# Redesigning an antibody against a Lentisphaeria nucleotidyltransferase

The surface this antibody covered in its model was a helix with a mix of greasy and polar side chains, plus the loop leading into it and a nearby strand and loop. It belongs to a nucleotidyltransferase family protein from a Lentisphaeria bacterium, and the sequence used may represent just one domain. Every structure and every effect on binding described here came from computer prediction, with nothing measured in the lab.

Target sequence: MTQLDRLRLLKEDILRIVRKHNADKVYVFGSCARGEDTPESDVDLLVDFNQNASLFDQVYIQNEMHSLLECKVDVVSRRGLHPYIRRRVLAEAVEL

Starting antibody Fv: VH: EVQLVESGGGLIQPGGSLRLSCAASGLTFSESIMSWVRQAPGKGLEWVSVIGLYGYALYADSVKGRFTISRDNSKNTLYLQMNSLRAEDTAVYYCARANNYLDSWGQGTLVTVSS VL: DIQMTQSPSSLSASVGDRVTITCQASQDIYYHVNWYQQKPGKAPKLLIYDATSLQTGVPSRFSGSGSGTDFTFTISSLQPEDIATYYCQQDRQAPITFGQGTRLEIK

A model of the two together, with the target as the first chain:
Amino acid sequence: MTQLDRLRLLKEDILRIVRKHNADKVYVFGSCARGEDTPESDVDLLVDFNQNASLFDQVYIQNEMHSLLECKVDVVSRRGLHPYIRRRVLAEAVEL
Amino acid sequence: EVQLVESGGGLIQPGGSLRLSCAASGLTFSESIMSWVRQAPGKGLEWVSVIGLYGYALYADSVKGRFTISRDNSKNTLYLQMNSLRAEDTAVYYCARANNYLDSWGQGTLVTVSS
Amino acid sequence: DIQMTQSPSSLSASVGDRVTITCQASQDIYYHVNWYQQKPGKAPKLLIYDATSLQTGVPSRFSGSGSGTDFTFTISSLQPEDIATYYCQQDRQAPITFGQGTRLEIK
């Protein structure tokens, strides 16, 4: 089972977490989205925050995702994507 | 009540390293997001870093790659490892609890980077 | 990065005066501004969070208003113990940024 398959099985829990913290949508990117994940790969999540969000919503989502997934999770916001990687990340992102 | 006590400040030469500690009490440390904020003498406040419950961290660009925030929940202690120190890092460093906003602050510890 | 610009940089007022400090964000931060008081030689203290909410234990003479890019901090009747530097701060996004501070003195 790939990590992407696992994330899809947990979709309802993942969406509940992001919606609890001022976010509307979540996407998977990086090695998990490309099907290239290894046991040492991070789970990389891109989150679309609404207007009520603060920086702390990103930190809270990471905290809860770490608890749910029991692995290293990186959470980035669409707005906070570095310009250099933005095109690449958005091109490979898979919506949950 | 919440108490945050910073330590580890001092005089260091440029290029040196220093590790700051913040001992926390009167709170559930393992459930608290924590932050470092600094203030150069006679200057304003500058955010340095924030850390989540499991080591997820964000940094100001001015310190990224040189400073590392960490925590030991078993000791109720926050750390800041500062490497490749520069004169512009001279400041009082405050430890703060960052649950939605910086609601509790320590008294700070002075770091002076000078030849 | 979001820049926070405070006005004025310093001001003098008499006990009992109404004091107003403004803060302008370089982009829309909605209501994500906080206000801090720092007395000489002390750590900052949170007074107002999310533009308008008064932190527990803070006297009601302190208030905040505004949204978007323009924010105001007000002391309705200045007291002697309000001598301090006041900072606005945004946490809409990283990096967290502060205004340059407003030094308040009593005439």

Antibody residues carry H: for the heavy chain or L: for the light chain, and are numbered sequentially along each. Residues without a prefix belong to the target.

At the start, the heavy chain lay along the helix from F56 to H66, while the light chain covered the loop around Q51 to S54 and the helix's beginning at L55. Each variant was built from, and compared with, the parent sequence, meaning the best design up to that point.

## H:I33P/H:Y54M

Together, H:I33P and H:Y54M were expected to hurt binding. In the parent sequence, H:I33 in CDR-H1 rested against V59 and Y60, and H:Y54 in CDR-H2 lay over N63 and H66. The variant could not be placed reliably on the target, so its contacts are unknown. Proline restricts the backbone and methionine lacks a flat ring, but the effects of the two could not be separated.

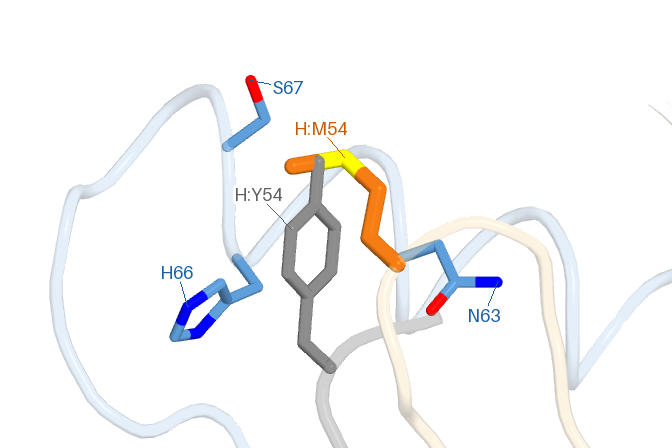
H:Y54M beside target N63, H66 and S67, with the old side chain in gray, the new one in orange and target residues in blue. In every panel, a dashed line is a polar contact in that particular model; a bond that most other predictions lack is treated as absent in the text.

## H:G52L/H:L58G

The CDR-H2 pair H:G52L/H:L58G was expected to hurt badly. Both original residues had only grazed the helix, H:G52 near V59 and N63, and H:L58 near L55, Q58 and V59. No dependable binding arrangement emerged. Leucine may have been too bulky for the glycine's space, or the new glycine may have loosened the loop.

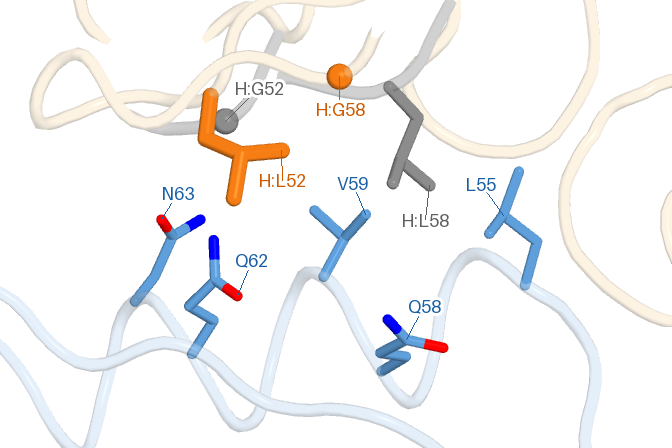
H:G52L and H:L58G with target L55, Q58, V59, Q62 and N63.

## H:Y56K

With H:Y56K, the expectation was serious harm to binding. This CDR-H2 tyrosine had packed against V59 and Q62 while hydrogen bonding to Q58 and the backbone of V75. The lysine variant's position on the target was uncertain. A flexible, charged chain is plausibly a poor substitute for a ring that spans helix and strand.

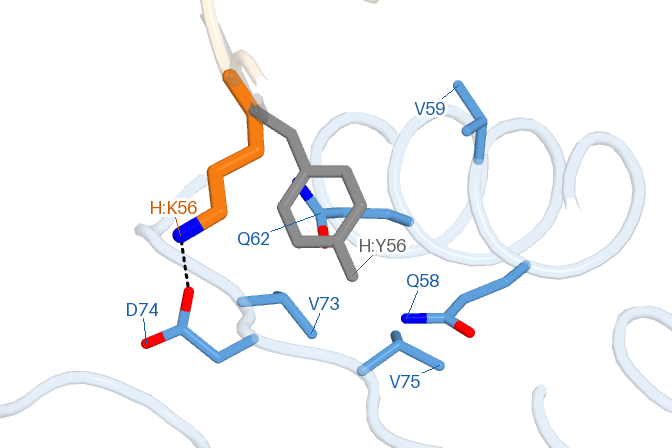
H:Y56K with target Q58, V59, Q62 and V73 to V75.

## L:Y31K

L:Y31K, in CDR-L1, was expected to make little difference. The tyrosine had leaned on N52 and hydrogen bonded to its backbone, whereas lysine made no consistent contact. Elsewhere, H:N100 lost its backbone hydrogen bond to Y60, while H:I33 picked up F56 and L:A94 picked up L55. The tyrosine seemed dispensable, though the new packing may have offset its loss. The parent sequence was retained.

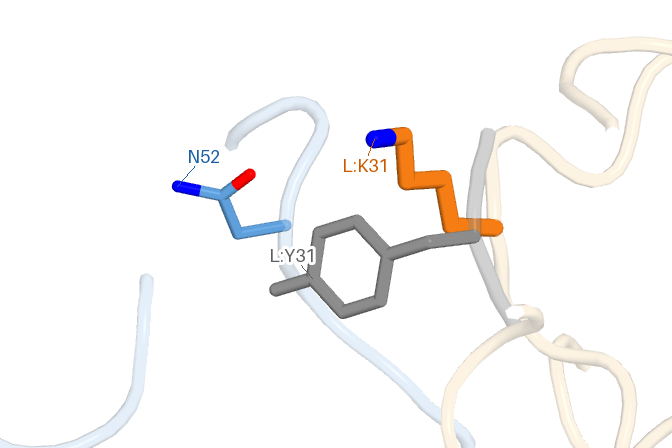
L:Y31K next to target N52.

## H:Y56S

Serine at the CDR-H2 tyrosine, H:Y56S, was expected to hurt. The model gave no trustworthy complex to inspect. Serine keeps a hydroxyl, but it is probably too short to reach Q58 and V75 as tyrosine did, and it offers little surface to V59 and Q62.

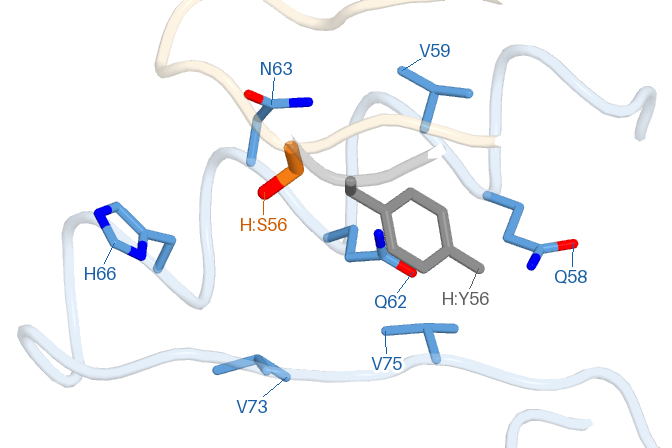
H:Y56S with target Q58, V59, Q62, N63, H66, V73 and V75.

## H:Y56N

H:Y56N was also expected to hurt binding, and again the docking was uncertain. Asparagine can donate and accept hydrogen bonds, but cannot cover V59 and Q62 as a ring does. Along with lysine and serine, it suggested that polar groups alone were insufficient here.

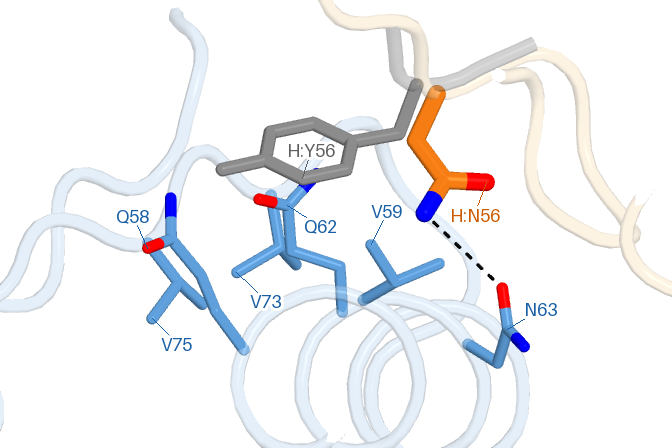
H:Y56N with target Q58, V59, Q62, N63, V73 and V75.

## H:A98T/H:N99K

In CDR-H3, H:A98T/H:N99K was expected to hurt a great deal. H:A98 had sat against F56, and H:N99 had just brushed Y60. The variant found no convincing placement. A branched side chain beside F56 or a new charge near Y60 could have disturbed this aromatic patch, but neither mutation was tried alone.

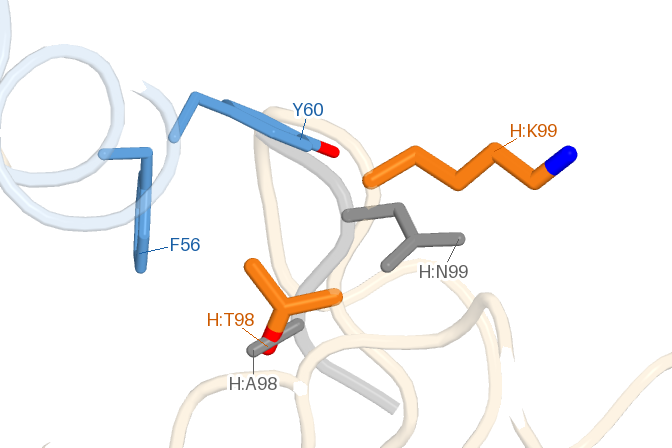
H:A98T and H:N99K beside target F56 and Y60.

## L:Y30H/L:H32Q

Neither help nor harm was expected from the CDR-L1 pair L:Y30H/L:H32Q. L:H30 kept the tyrosine's packing against Q51 and added a hydrogen bond to it. L:Q32 held on to the N52 backbone but gave up the histidine's contacts with A53 and S54.

Other contacts shifted too: L:R92, for example, lost a hydrogen bond to A53 and gained one to R79. The gains and losses apparently balanced, and the parent sequence stayed as it was.

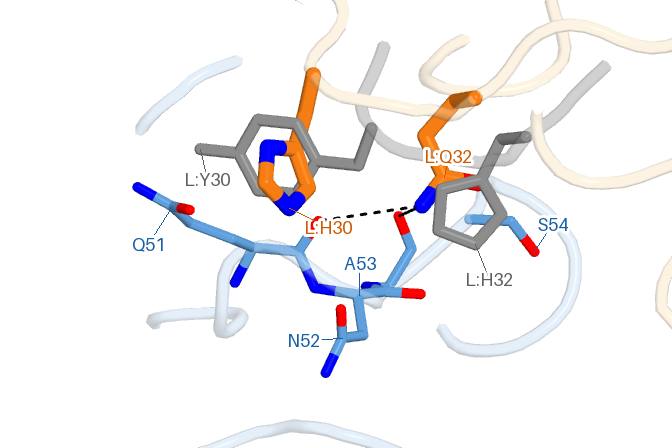
L:Y30H and L:H32Q along target Q51 to S54.

## H:Y56W

H:Y56W was expected to help binding. Tryptophan kept the packing against V59 and Q62, extended it to Q58, and formed a hydrogen bond to D74. The tyrosine's bonds to Q58 and the V75 backbone disappeared, as did the bond from L:Y31 to the N52 backbone.

Across all the residues tried here, the likeliest reading was that the site rewarded a broad aromatic face, with the indole NH well suited to an aspartate. This variant became the parent sequence.

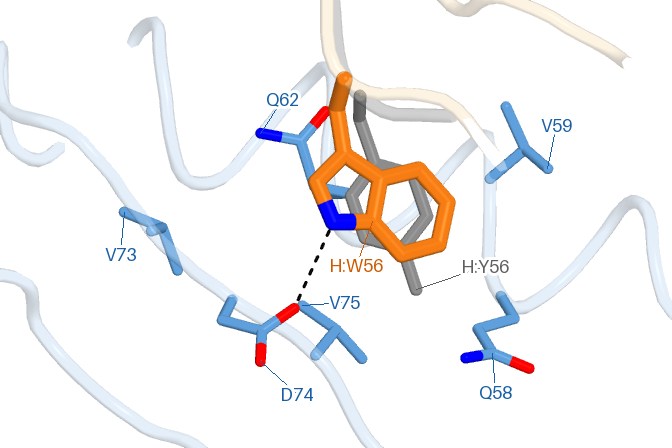
H:Y56W with target Q58, V59, Q62 and V73 to V75.

## L:I96V

L:I96V, in CDR-L3, was expected to hurt severely. Isoleucine had packed against L55, but valine, one carbon shorter, scarcely reached it. The size of the effect suggested that this hydrophobic contact depended on a close fit. The isoleucine stayed.

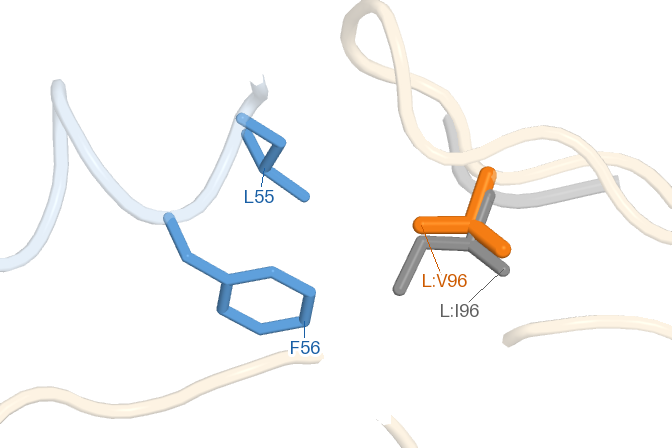
L:I96V beside target L55 and F56.

## L:R92L/L:Q93E

The CDR-L3 mutations L:R92L/L:Q93E were expected to help. L:R92 had packed against Q51 and hydrogen bonded to the Q51 and A53 backbones, but its positive charge lay close to R79. Leucine kept the backbone-to-backbone bond with L55, packed against R79 and bonded to it through its own backbone. L:E93, like the glutamine before it, hardly touched the target. Nearby, L:Y31 and L:H32 rearranged their contacts with Q51 and N52.

Relief of charge repulsion was a plausible explanation, although the two mutations shared the result. Both entered the parent sequence.

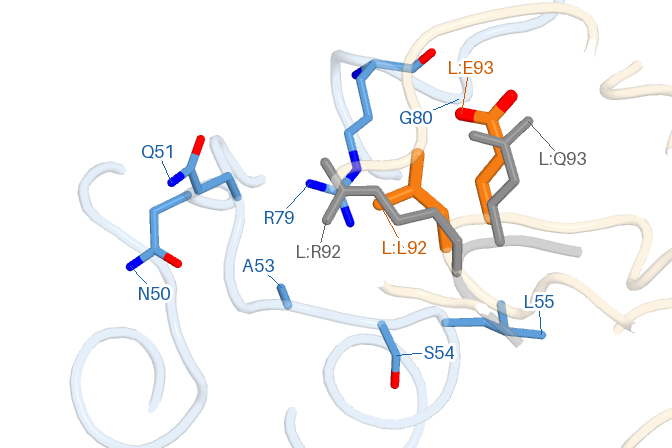
L:R92L and L:Q93E with target N50, Q51, A53 to L55, R79 and G80.

## H:N100R/H:Y101L

Help was expected from H:N100R/H:Y101L in CDR-H3. H:N100 had hydrogen bonded to Y60 through both side chain and backbone. Arginine kept the backbone bond, lay against Y60 and formed a salt bridge with D57. Position H:101 only skimmed F56 as either tyrosine or leucine.

Arginine's long stem and charged tip seem a natural match for an aromatic ring beside an acid, but a contribution from leucine could not be excluded. The pair was carried forward.

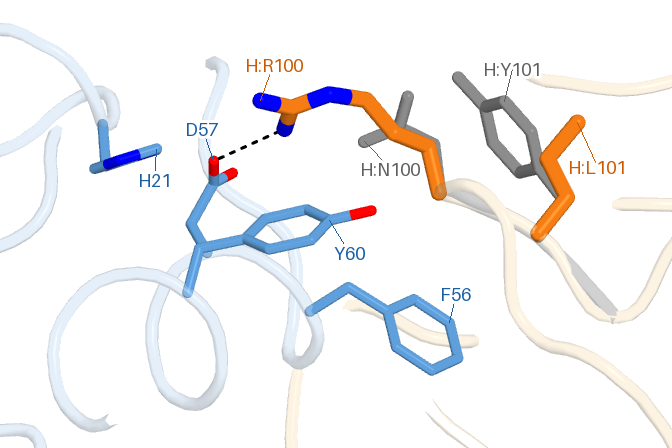
H:N100R and H:Y101L with target H21, F56, D57 and Y60.

## H:G52Y/L:Y30L

Combining H:G52Y with L:Y30L was expected to hurt greatly. H:G52 had been close to V59 and N63, and L:Y30 had packed against Q51, but the variant's binding geometry was unresolved. Both variants that enlarged H:G52 fared very poorly, which hinted at crowding against the helix. Each carried a second mutation, so this remained an inference.

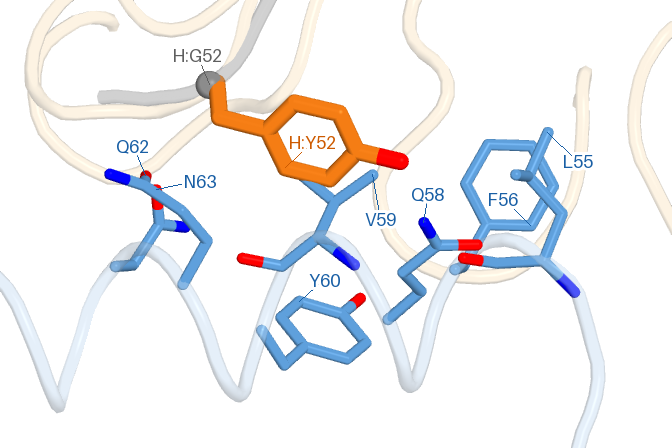
H:G52Y, with the variant laid onto the parent sequence's pose, near target L55, F56, Q58 to Y60, Q62 and N63.

## H:Y54R/H:A98R

The double arginine variant H:Y54R/H:A98R was expected to hurt. H:R54 still packed against N63 and H66, and exchanged the tyrosine's hydrogen bond to S67 for one to N63. H:R98 touched F56, as alanine had.

Elsewhere, H:W56 lost its packing against V75, and the backbone bonds from H:L53 to N63 and from H:R100 to Y60 vanished. Fitting a large charged residue beside F56 may have displaced the heavy chain, though either arginine could have been responsible.

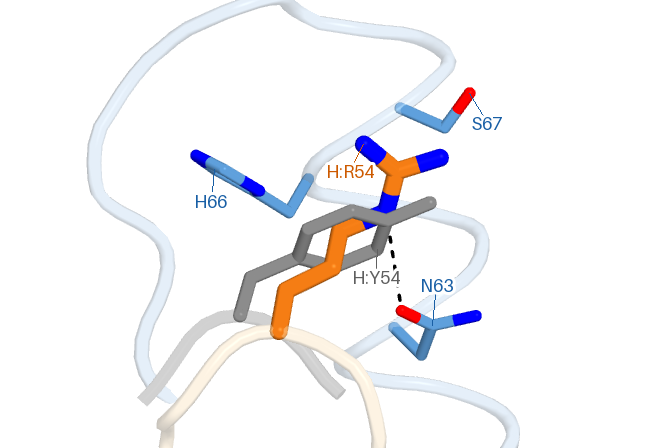
H:Y54R beside target N63, H66 and S67.

## H:Y54S/L:E93Q

H:Y54S/L:E93Q was expected to leave binding about the same. Serine gave up the packing against N63 and H66 and the bond to S67, while L:Q93 remained at the fringe near L55, R79 and G80. The H:L53 and H:R100 backbone bonds vanished here too, so their loss alone probably did not explain the double arginine result.

Unless the mutations cancelled out, neither the ring at H:54 nor the charge at L:93 was essential. The parent sequence was kept.

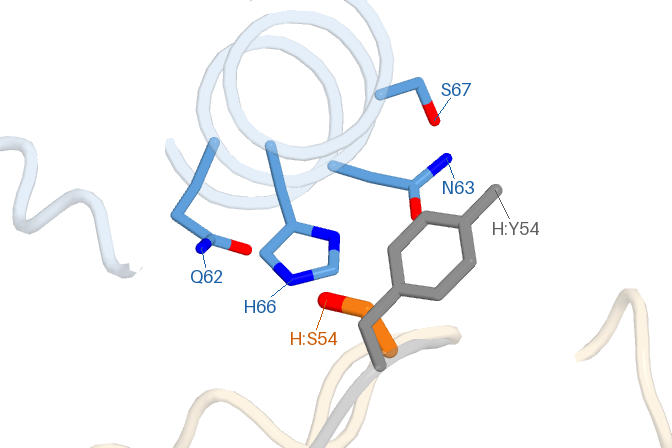
H:Y54S with target Q62, N63, H66 and S67.

## The final design

The best design combined H:Y56W, H:N100R/H:Y101L and L:R92L/L:Q93E. It was predicted to bind far better than the starting antibody, with a confidently modelled interface.

Final sequence: VH: EVQLVESGGGLIQPGGSLRLSCAASGLTFSESIMSWVRQAPGKGLEWVSVIGLYGWALYADSVKGRFTISRDNSKNTLYLQMNSLRAEDTAVYYCARANRLLDSWGQGTLVTVSS VL: DIQMTQSPSSLSASVGDRVTITCQASQDIYYHVNWYQQKPGKAPKLLIYDATSLQTGVPSRFSGSGSGTDFTFTISSLQPEDIATYYCQQDLEAPITFGQGTRLEIK

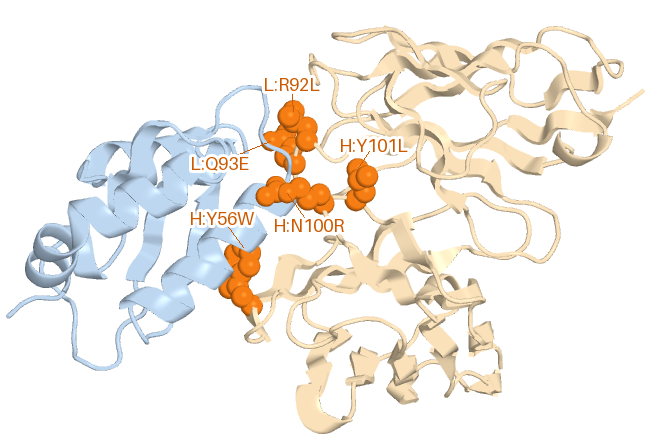
The final complex, with the target in pale blue, the antibody in pale orange and side chains that differ from the start as orange spheres.

## What this target wants from a binder

The predictions favored close packing along the helix, supported by a few well-placed polar contacts. The clearest preferences, each from single mutations, were a large aromatic at H:56, best of all tryptophan covering Q58, V59, Q62 and V75 and bonding to D74, and isoleucine at L:96 against L55.

Paired mutations pointed to arginine at H:100, beside D57 and Y60, and to uncharged leucine at L:92, which packed against R79 while its backbone bonded to L55. They also supported keeping glycine at H:52, alanine at H:98 against F56, and isoleucine at H:33 against V59 and Y60. The edges, at H:54, L:30 to L:32 and L:93, looked more tolerant.

The predictions argued against lysine or small polar residues at H:56 and against shortening L:96. More tentatively, they disfavored added bulk at H:52 or H:98 and positive charge next to R79.